# Designing a minibinder against CyaY

The target is the iron donor protein CyaY from Alphaproteobacteria, a member of the frataxin family. The site is one face of its beta sheet and the neighboring loops, approached here by a helical, 66-residue minibinder.

Target sequence: MGFKKGVQGVISLAMSTAPEKPPFDNFLEETFRFIQERLEEELGDTVEIDRTEDTLSIELEDGQHYYLSTMVIRESIGLSSPLSGRRTFYYDKEKNSWLSIRDNSDLYELLGEEFTTLCGATIRFD

Starting binder: QSYAEKIEELEEKFFDIAYRNASGKEMKEIVEKFKKIVKKYRSYEEIEKEMEAYLKKFLEEKKAAQ

Predicted structure:
């Protein structure tokens, strides 16, 4: 039983215990907070992060930036990446994962691979 | 093509343009403006027109500030 199970564990708990809560808003905030915490743990003050309830802005030392937000019409995350461009991720309840409709890529795997590439150190969001 | 799919296409179009021209702080403002426009107007065409006008003004102001 791990100490941190990432957002998937948190999402599962929230969905099982709080029927009157707006589960998308809650696990969106938990997803963005988790991403921020992992990046700050690994990169410290070499990354500047600004998070709101529905946005996450990440700026690297070299001026490259990532921007994540909820999409307006459907419950999803939009990612703007300097490496992979614009992508939309939908939450798949059976896999408990944020998946891209283009190619079923996993949000956390994509971010882990890209930040590992950009920063030269292994960064994972598991 | 559903209404939600049409709005999603607008969102992807406009945010790709905005991302290529805006800082992270400016992106936050643009995203909030798009949310307000989508809530205020009920047709795809009105939303597109309003967002085009907003982004045109944004881009013109960035050029003038150079």

All structures and outcomes here come from computation, not experiment. Each trial is compared with the working design, the best so far, which changes only where stated. Substitutions are always in the binder, and the residues they contact are the target's.

## Helices 1 and 2 along the sheet

Q: Gly24, in binder helix 2, grazes the target's Ser57, His65 and Tyr67. What does Gly24 to Arg do?

A: Computed binding is essentially unchanged. The arginine lies against Glu48, Ser57 and Glu59 and forms salt bridges with Glu48, Asp50 and Glu59. Exposed ion pairs may barely repay the cost of shedding water and fixing a flexible side chain.

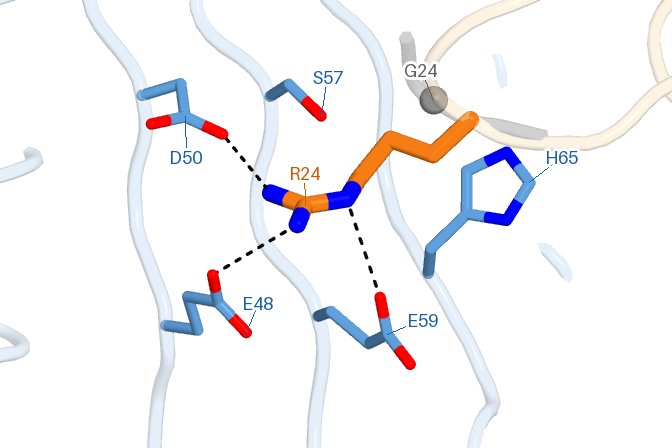
Gly24 to Arg near the target's Glu48, Asp50 and Glu59, with the old side chain gray, the new one orange and target residues blue. The close-ups each come from a single predicted structure, whose polar contacts are dashed; the discussion ignores those that don't recur across predictions.

Q: In helix 1, Ala4 touches the target's Arg74, while Glu12 rests on Arg86 and hydrogen-bonds to Thr88. How do Ala4 to Tyr and Glu12 to Tyr fare together?

A: The modelled interaction gets weaker, and no reliable pose emerges. Either ring might crowd the interface.

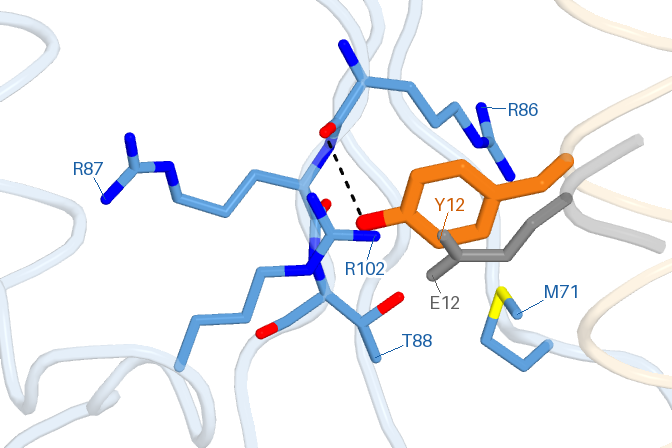
Glu12 to Tyr near the target's Arg86 and Thr88.

Q: What about Glu12 to Ile alone, at the same contact with Arg86 and Thr88?

A: The modelled interface is about as good as before. Isoleucine only brushes those residues, and binder Tyr19 loses contact with Ser81. The glutamate was probably contributing little overall.

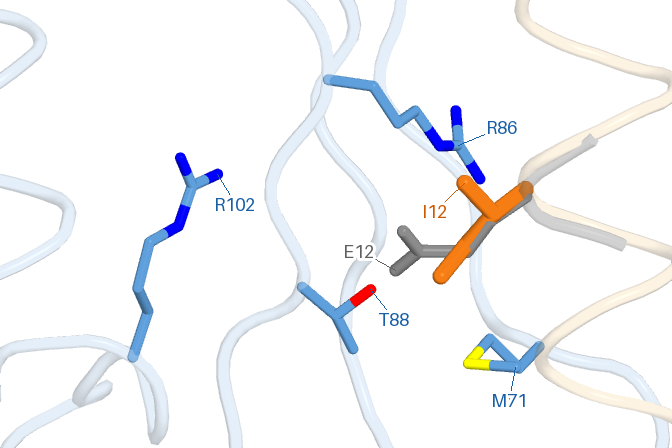
Glu12 to Ile beside the target's Arg86 and Thr88.

Q: Tyr19, in helix 1, hydrogen-bonds to the backbone of the target's His65 and touches His65, Ser80 and Ser81. Lys28, in helix 2, forms a salt bridge with Asp50. What follows from Tyr19 to His with Lys28 to Arg?

A: The pair is predicted to stabilize the complex, and this becomes the working design. His19 keeps the tyrosine's contacts and adds Pro82; Arg28 keeps the salt bridge and adds Thr52. Binder Lys35 loses contact with Val72. A closer fit at either position could explain the gain.

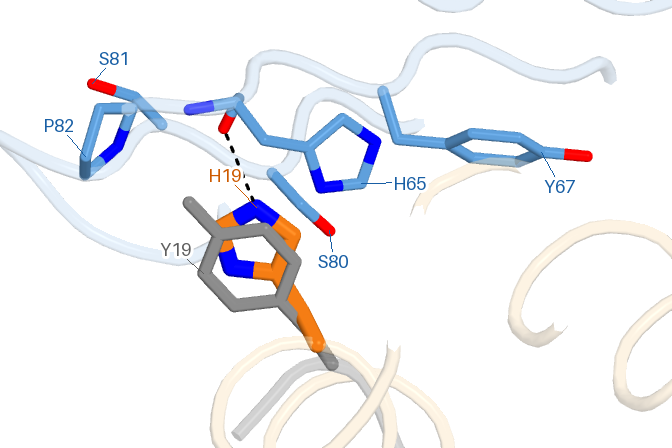
Tyr19 to His among the target's His65, Ser80, Ser81 and Pro82.

## Helix 1 at the target's Met71 to Arg74 loop

Q: Glu8 touches the target's Met71, forms a salt bridge with Arg74 and hydrogen-bonds to Tyr90. What is the effect of Glu8 to Ala?

A: Computed binding goes down. Alanine just skims Met71 and Arg74, and binder Phe34 loses contact with Val72. The missing polar bonds may matter in this version of the binder.

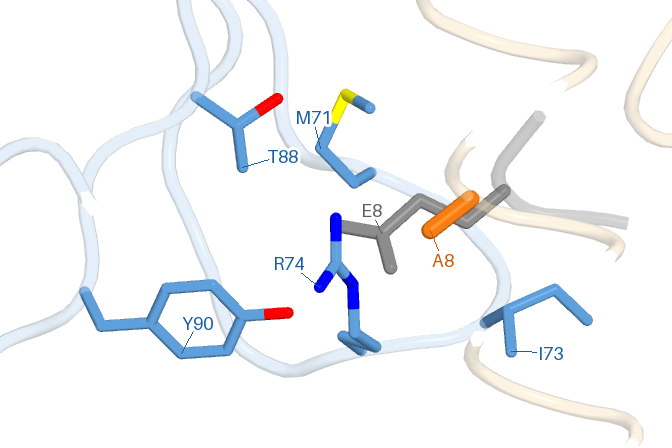
Glu8 to Ala near the target's Met71, Arg74 and Tyr90.

Q: Glu11 lies against the target's Met71 and Val72 and hydrogen-bonds to the Val72 backbone. Ala22, in a binder loop, lightly touches His65. How does the binder take Glu11 to Leu with Ala22 to Phe?

A: It is a much poorer predicted binder, with no dependable placement. Leucine's side chain cannot make that hydrogen bond, and phenylalanine may be too bulky, but their effects cannot be separated.

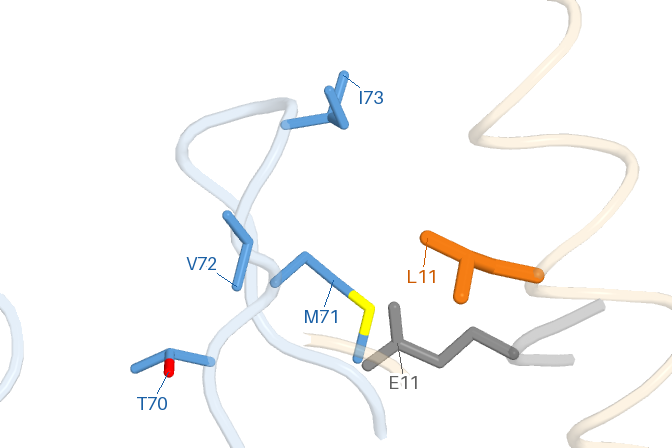
Glu11 to Leu beside the target's Met71 and Val72.

Q: What does Glu11 to Arg do by itself, at the same backbone contact?

A: The modelled interface deteriorates sharply, and the pose is uncertain. A carboxylate can accept a hydrogen bond from a backbone NH, whereas arginine is a longer, positive donor. That mismatch is a likely cause.

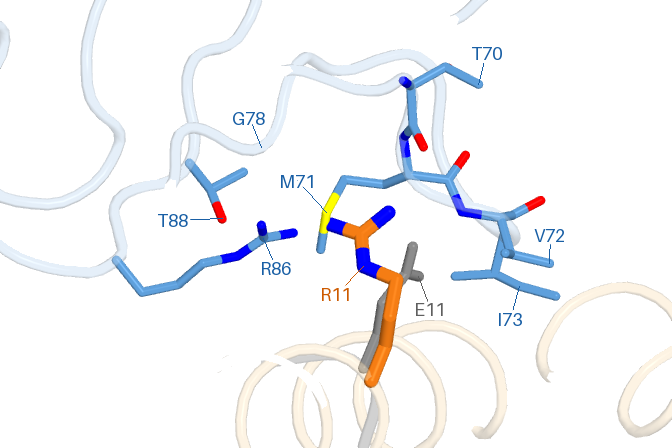
Glu11 to Arg laid onto the earlier design's pose, near the target's Met71 and Val72.

Q: Glu11 contacts Met71 and Val72, and Glu12 contacts Arg86 and Thr88. What comes of Glu11 to Ala with Glu12 to Lys?

A: They are predicted to destabilize the complex greatly, leaving no trustworthy pose. Alanine removes the group that bonds to Val72, and lysine brings a positive charge near Arg86. Either could be responsible.

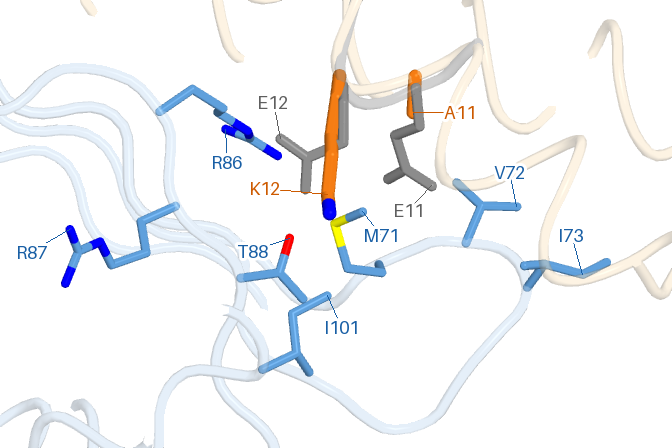
Glu11 to Ala and Glu12 to Lys laid onto the earlier design's pose, near the target's Val72, Arg86 and Thr88.

## Contacts near Asp50 and Arg86

Q: Binder Arg28 pairs with the target's Asp50 and touches Thr52. What happens with Arg28 to Leu?

A: The modelled interaction gets weaker, and the binder cannot be placed with confidence. A hydrocarbon side chain probably suits this acidic, polar patch poorly.

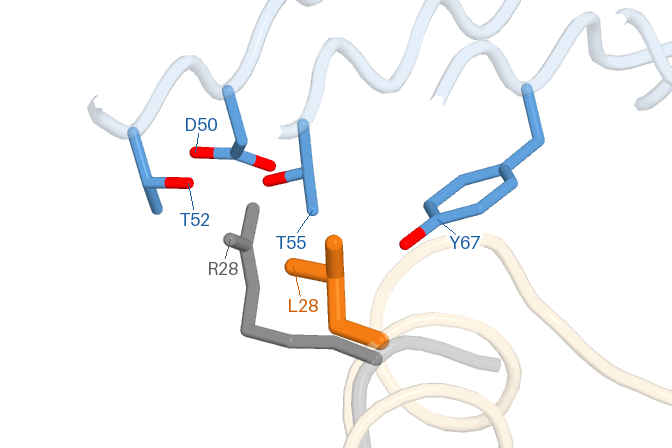
Arg28 to Leu near the target's Asp50 and Thr52.

Q: And Arg28 to Ile, at the same contact with Asp50 and Thr52?

A: Computed binding goes down. Isoleucine makes only glancing contact with Thr55 and Tyr67. Like leucine, it seems to lack the reach and charge this position favors.

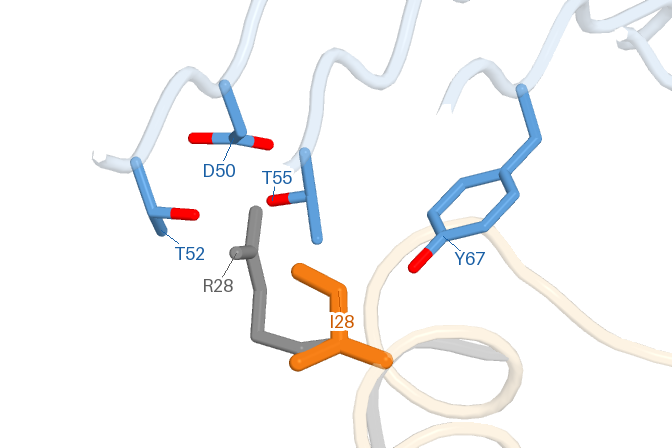
Arg28 to Ile near the target's Asp50, Thr55 and Tyr67.

Q: Glu12 still rests on Arg86 and hydrogen-bonds to Thr88. What does Glu12 to Asn do?

A: The modelled interface improves greatly, and the working design takes on Asn12. Asparagine stays against Arg86 and hydrogen-bonds to both Arg86 and Thr88. Its short amide, both donor and acceptor, probably fits their spacing better than glutamate does.

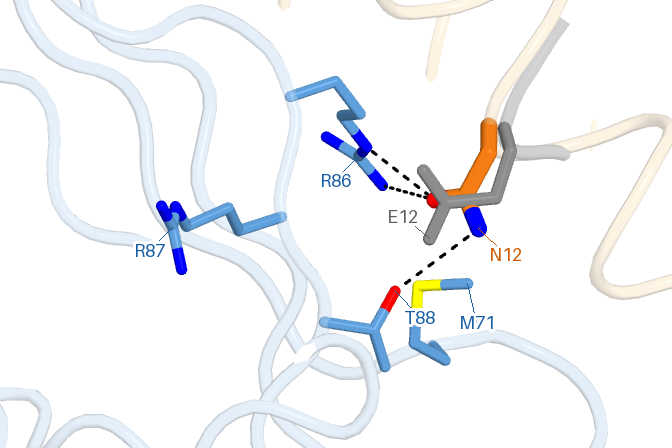
Glu12 to Asn beside the target's Arg86 and Thr88.

Q: With Asn12 bonded to Arg86 and Thr88, how does Asn12 to Met fare?

A: The variant is a far poorer predicted binder, without a reliable pose. Methionine is longer and presumably cannot replace the amide's hydrogen bonds.

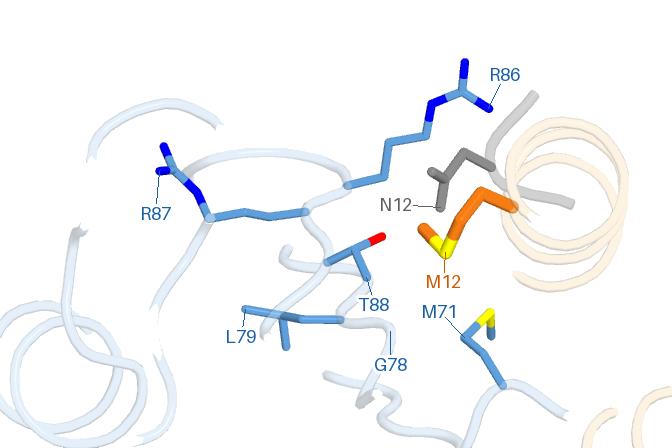
Asn12 to Met near the target's Arg86 and Thr88.

## Across the binder's helices

Q: Glu8 now touches the target's Met71, Ile73 and Arg74, with a salt bridge to Arg74. What does Glu8 to Ala do in this setting?

A: Computed binding holds about level, with alanine resting against Arg74. Unlike before, the glutamate has no hydrogen bond to Tyr90 to lose, and Asn12 may now steady the helix. The cost of a substitution can depend on the rest of the design.

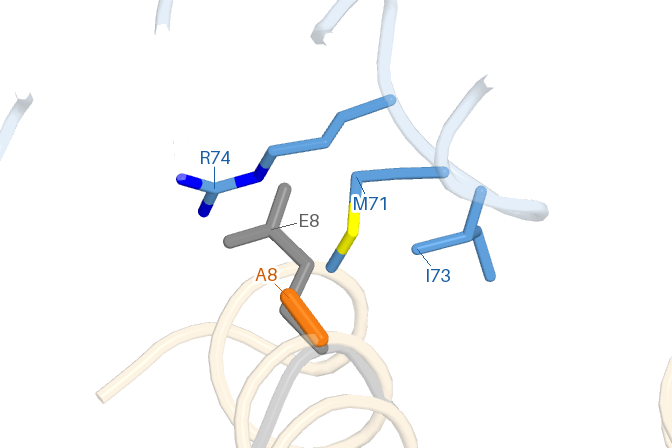
Glu8 to Ala near the target's Met71, Ile73 and Arg74.

Q: Val31, in helix 2, sits against the target's Tyr67. What is the result of Val31 to Asp?

A: It is predicted to stabilize the complex, and Asp31 joins the working design. Aspartate stays against Tyr67 and hydrogen-bonds to Tyr67 and Ser69, probably satisfying hydroxyls that valine cannot. Elsewhere, binder Phe15 gains contact with Tyr67, and Lys35 trades its Asp54 salt bridge for contact with Val72. Binder Glu32 is no longer close to the like-charged Asp54, which may also help.

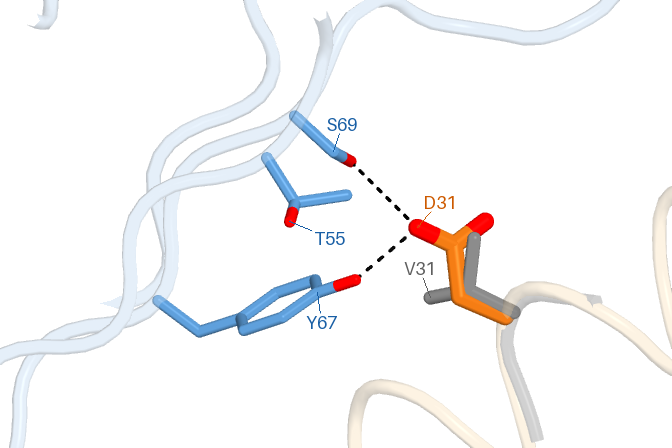
Val31 to Asp beside the target's Tyr67 and Ser69.

Q: Early in helix 1, Ala4 touches the target's Ile73 and Arg74, and Ile7 touches Ile73. What about Ala4 to Ser with Ile7 to Val?

A: The modelled interaction is much the same. Serine only grazes Ile73, while valine keeps that contact. This edge appears to tolerate modest changes.

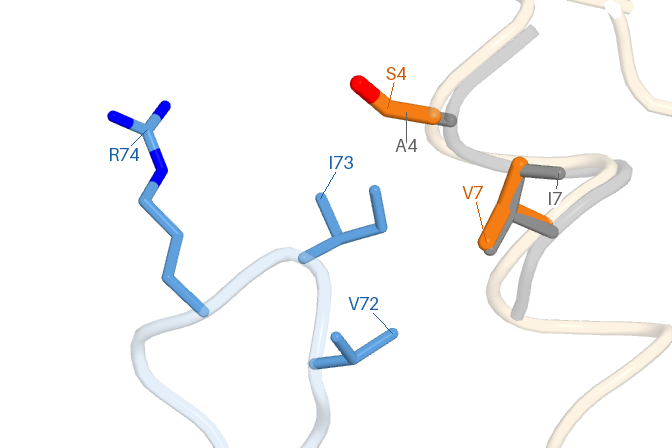
Ala4 to Ser and Ile7 to Val near the target's Ile73 and Arg74.

Q: Tyr44, in helix 3, has no steady contact with the target. What does Tyr44 to Phe do?

A: Computed binding hardly moves. Phenylalanine has no lasting contact either, so the hydroxyl is probably irrelevant to the interface.

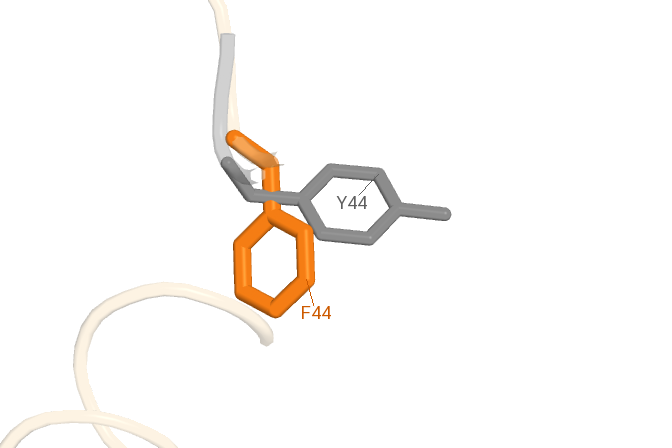
Tyr44 to Phe, with no target residue close enough to be drawn.

Q: Ile7 touches the target's Ile73, and Arg28 now contacts only Thr52. How do Ile7 to Thr and Arg28 to Lys fare together?

A: The modelled interface neither improves nor deteriorates appreciably. Threonine keeps the Ile73 contact, lysine pairs with Asp50 and touches Tyr67, and binder Lys35 regains its salt bridge with Asp54. Either long, positive side chain seems to serve at position 28.

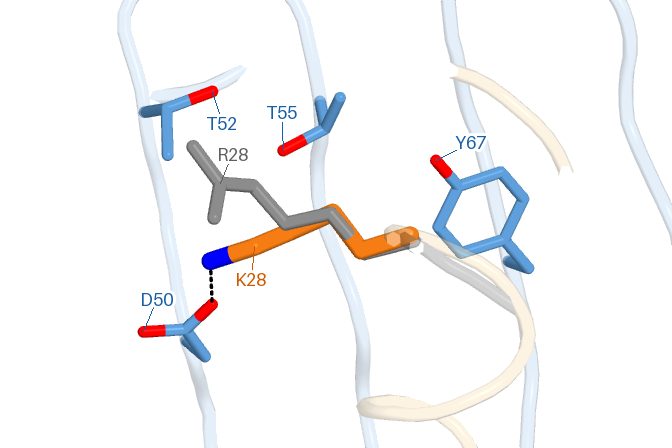
Arg28 to Lys near the target's Asp50, Thr52 and Tyr67.

Q: Here Glu8 touches Met71, pairs with Arg74 and hydrogen-bonds to Tyr90. What follows from Glu8 to Gln?

A: The variant is a comparable predicted binder. Glutamine keeps the Met71 and Tyr90 contacts without the salt bridge, suggesting that the charge is dispensable here.

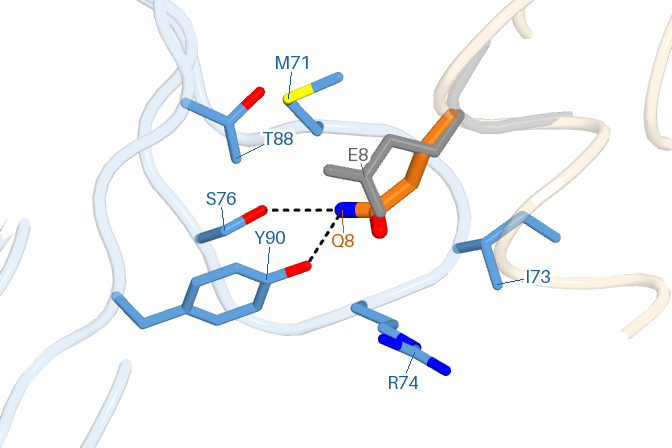
Glu8 to Gln near the target's Met71, Arg74 and Tyr90.

## What the target wants from a binder

The best design carries Glu12 to Asn, Tyr19 to His, Lys28 to Arg and Val31 to Asp. It is a far better predicted binder than the start, with a confidently modelled interface.

Final binder: QSYAEKIEELENKFFDIAHRNASGKEMREIDEKFKKIVKKYRSYEEIEKEMEAYLKKFLEEKKAAQ

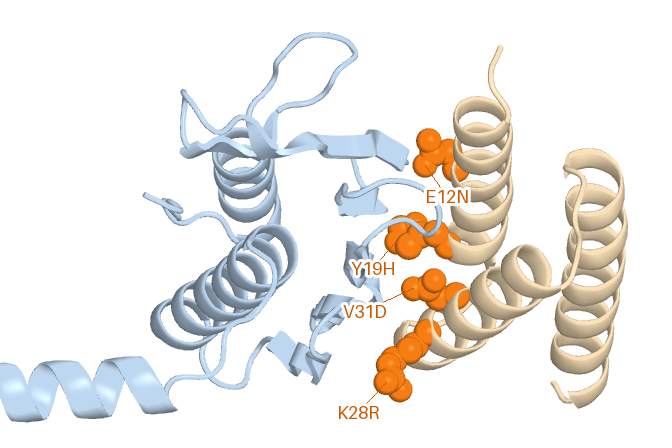
The final complex, with the target pale blue, the binder pale orange and side chains that differ from the start as orange spheres.

The predictions favor well-placed hydrogen-bonding side chains on the binder: Glu11 for the backbone of the target's Val72, a short amide at position 12 for Arg86 and Thr88, and Asp31 for Tyr67 and Ser69. They also favor a long, positive residue at position 28, near Asp50 and Thr52. His19 fits beside His65 and Pro82, although its benefit appears only together with Arg28.

Around these, binder Phe15 and Met27 cover the target's Tyr67, and Phe34, Lys35 and Val38 cover Val72; none of these is varied in the trials. Binder positions 4, 7 and 44 accept modest changes, as does position 8 once Asn12 is present.

The predictions argue against replacing Glu11, exchanging Asn12 for a long hydrophobic residue, or putting leucine or isoleucine at position 28. They also warn against relying on extra salt bridges, since those from Arg24 bring no computed gain.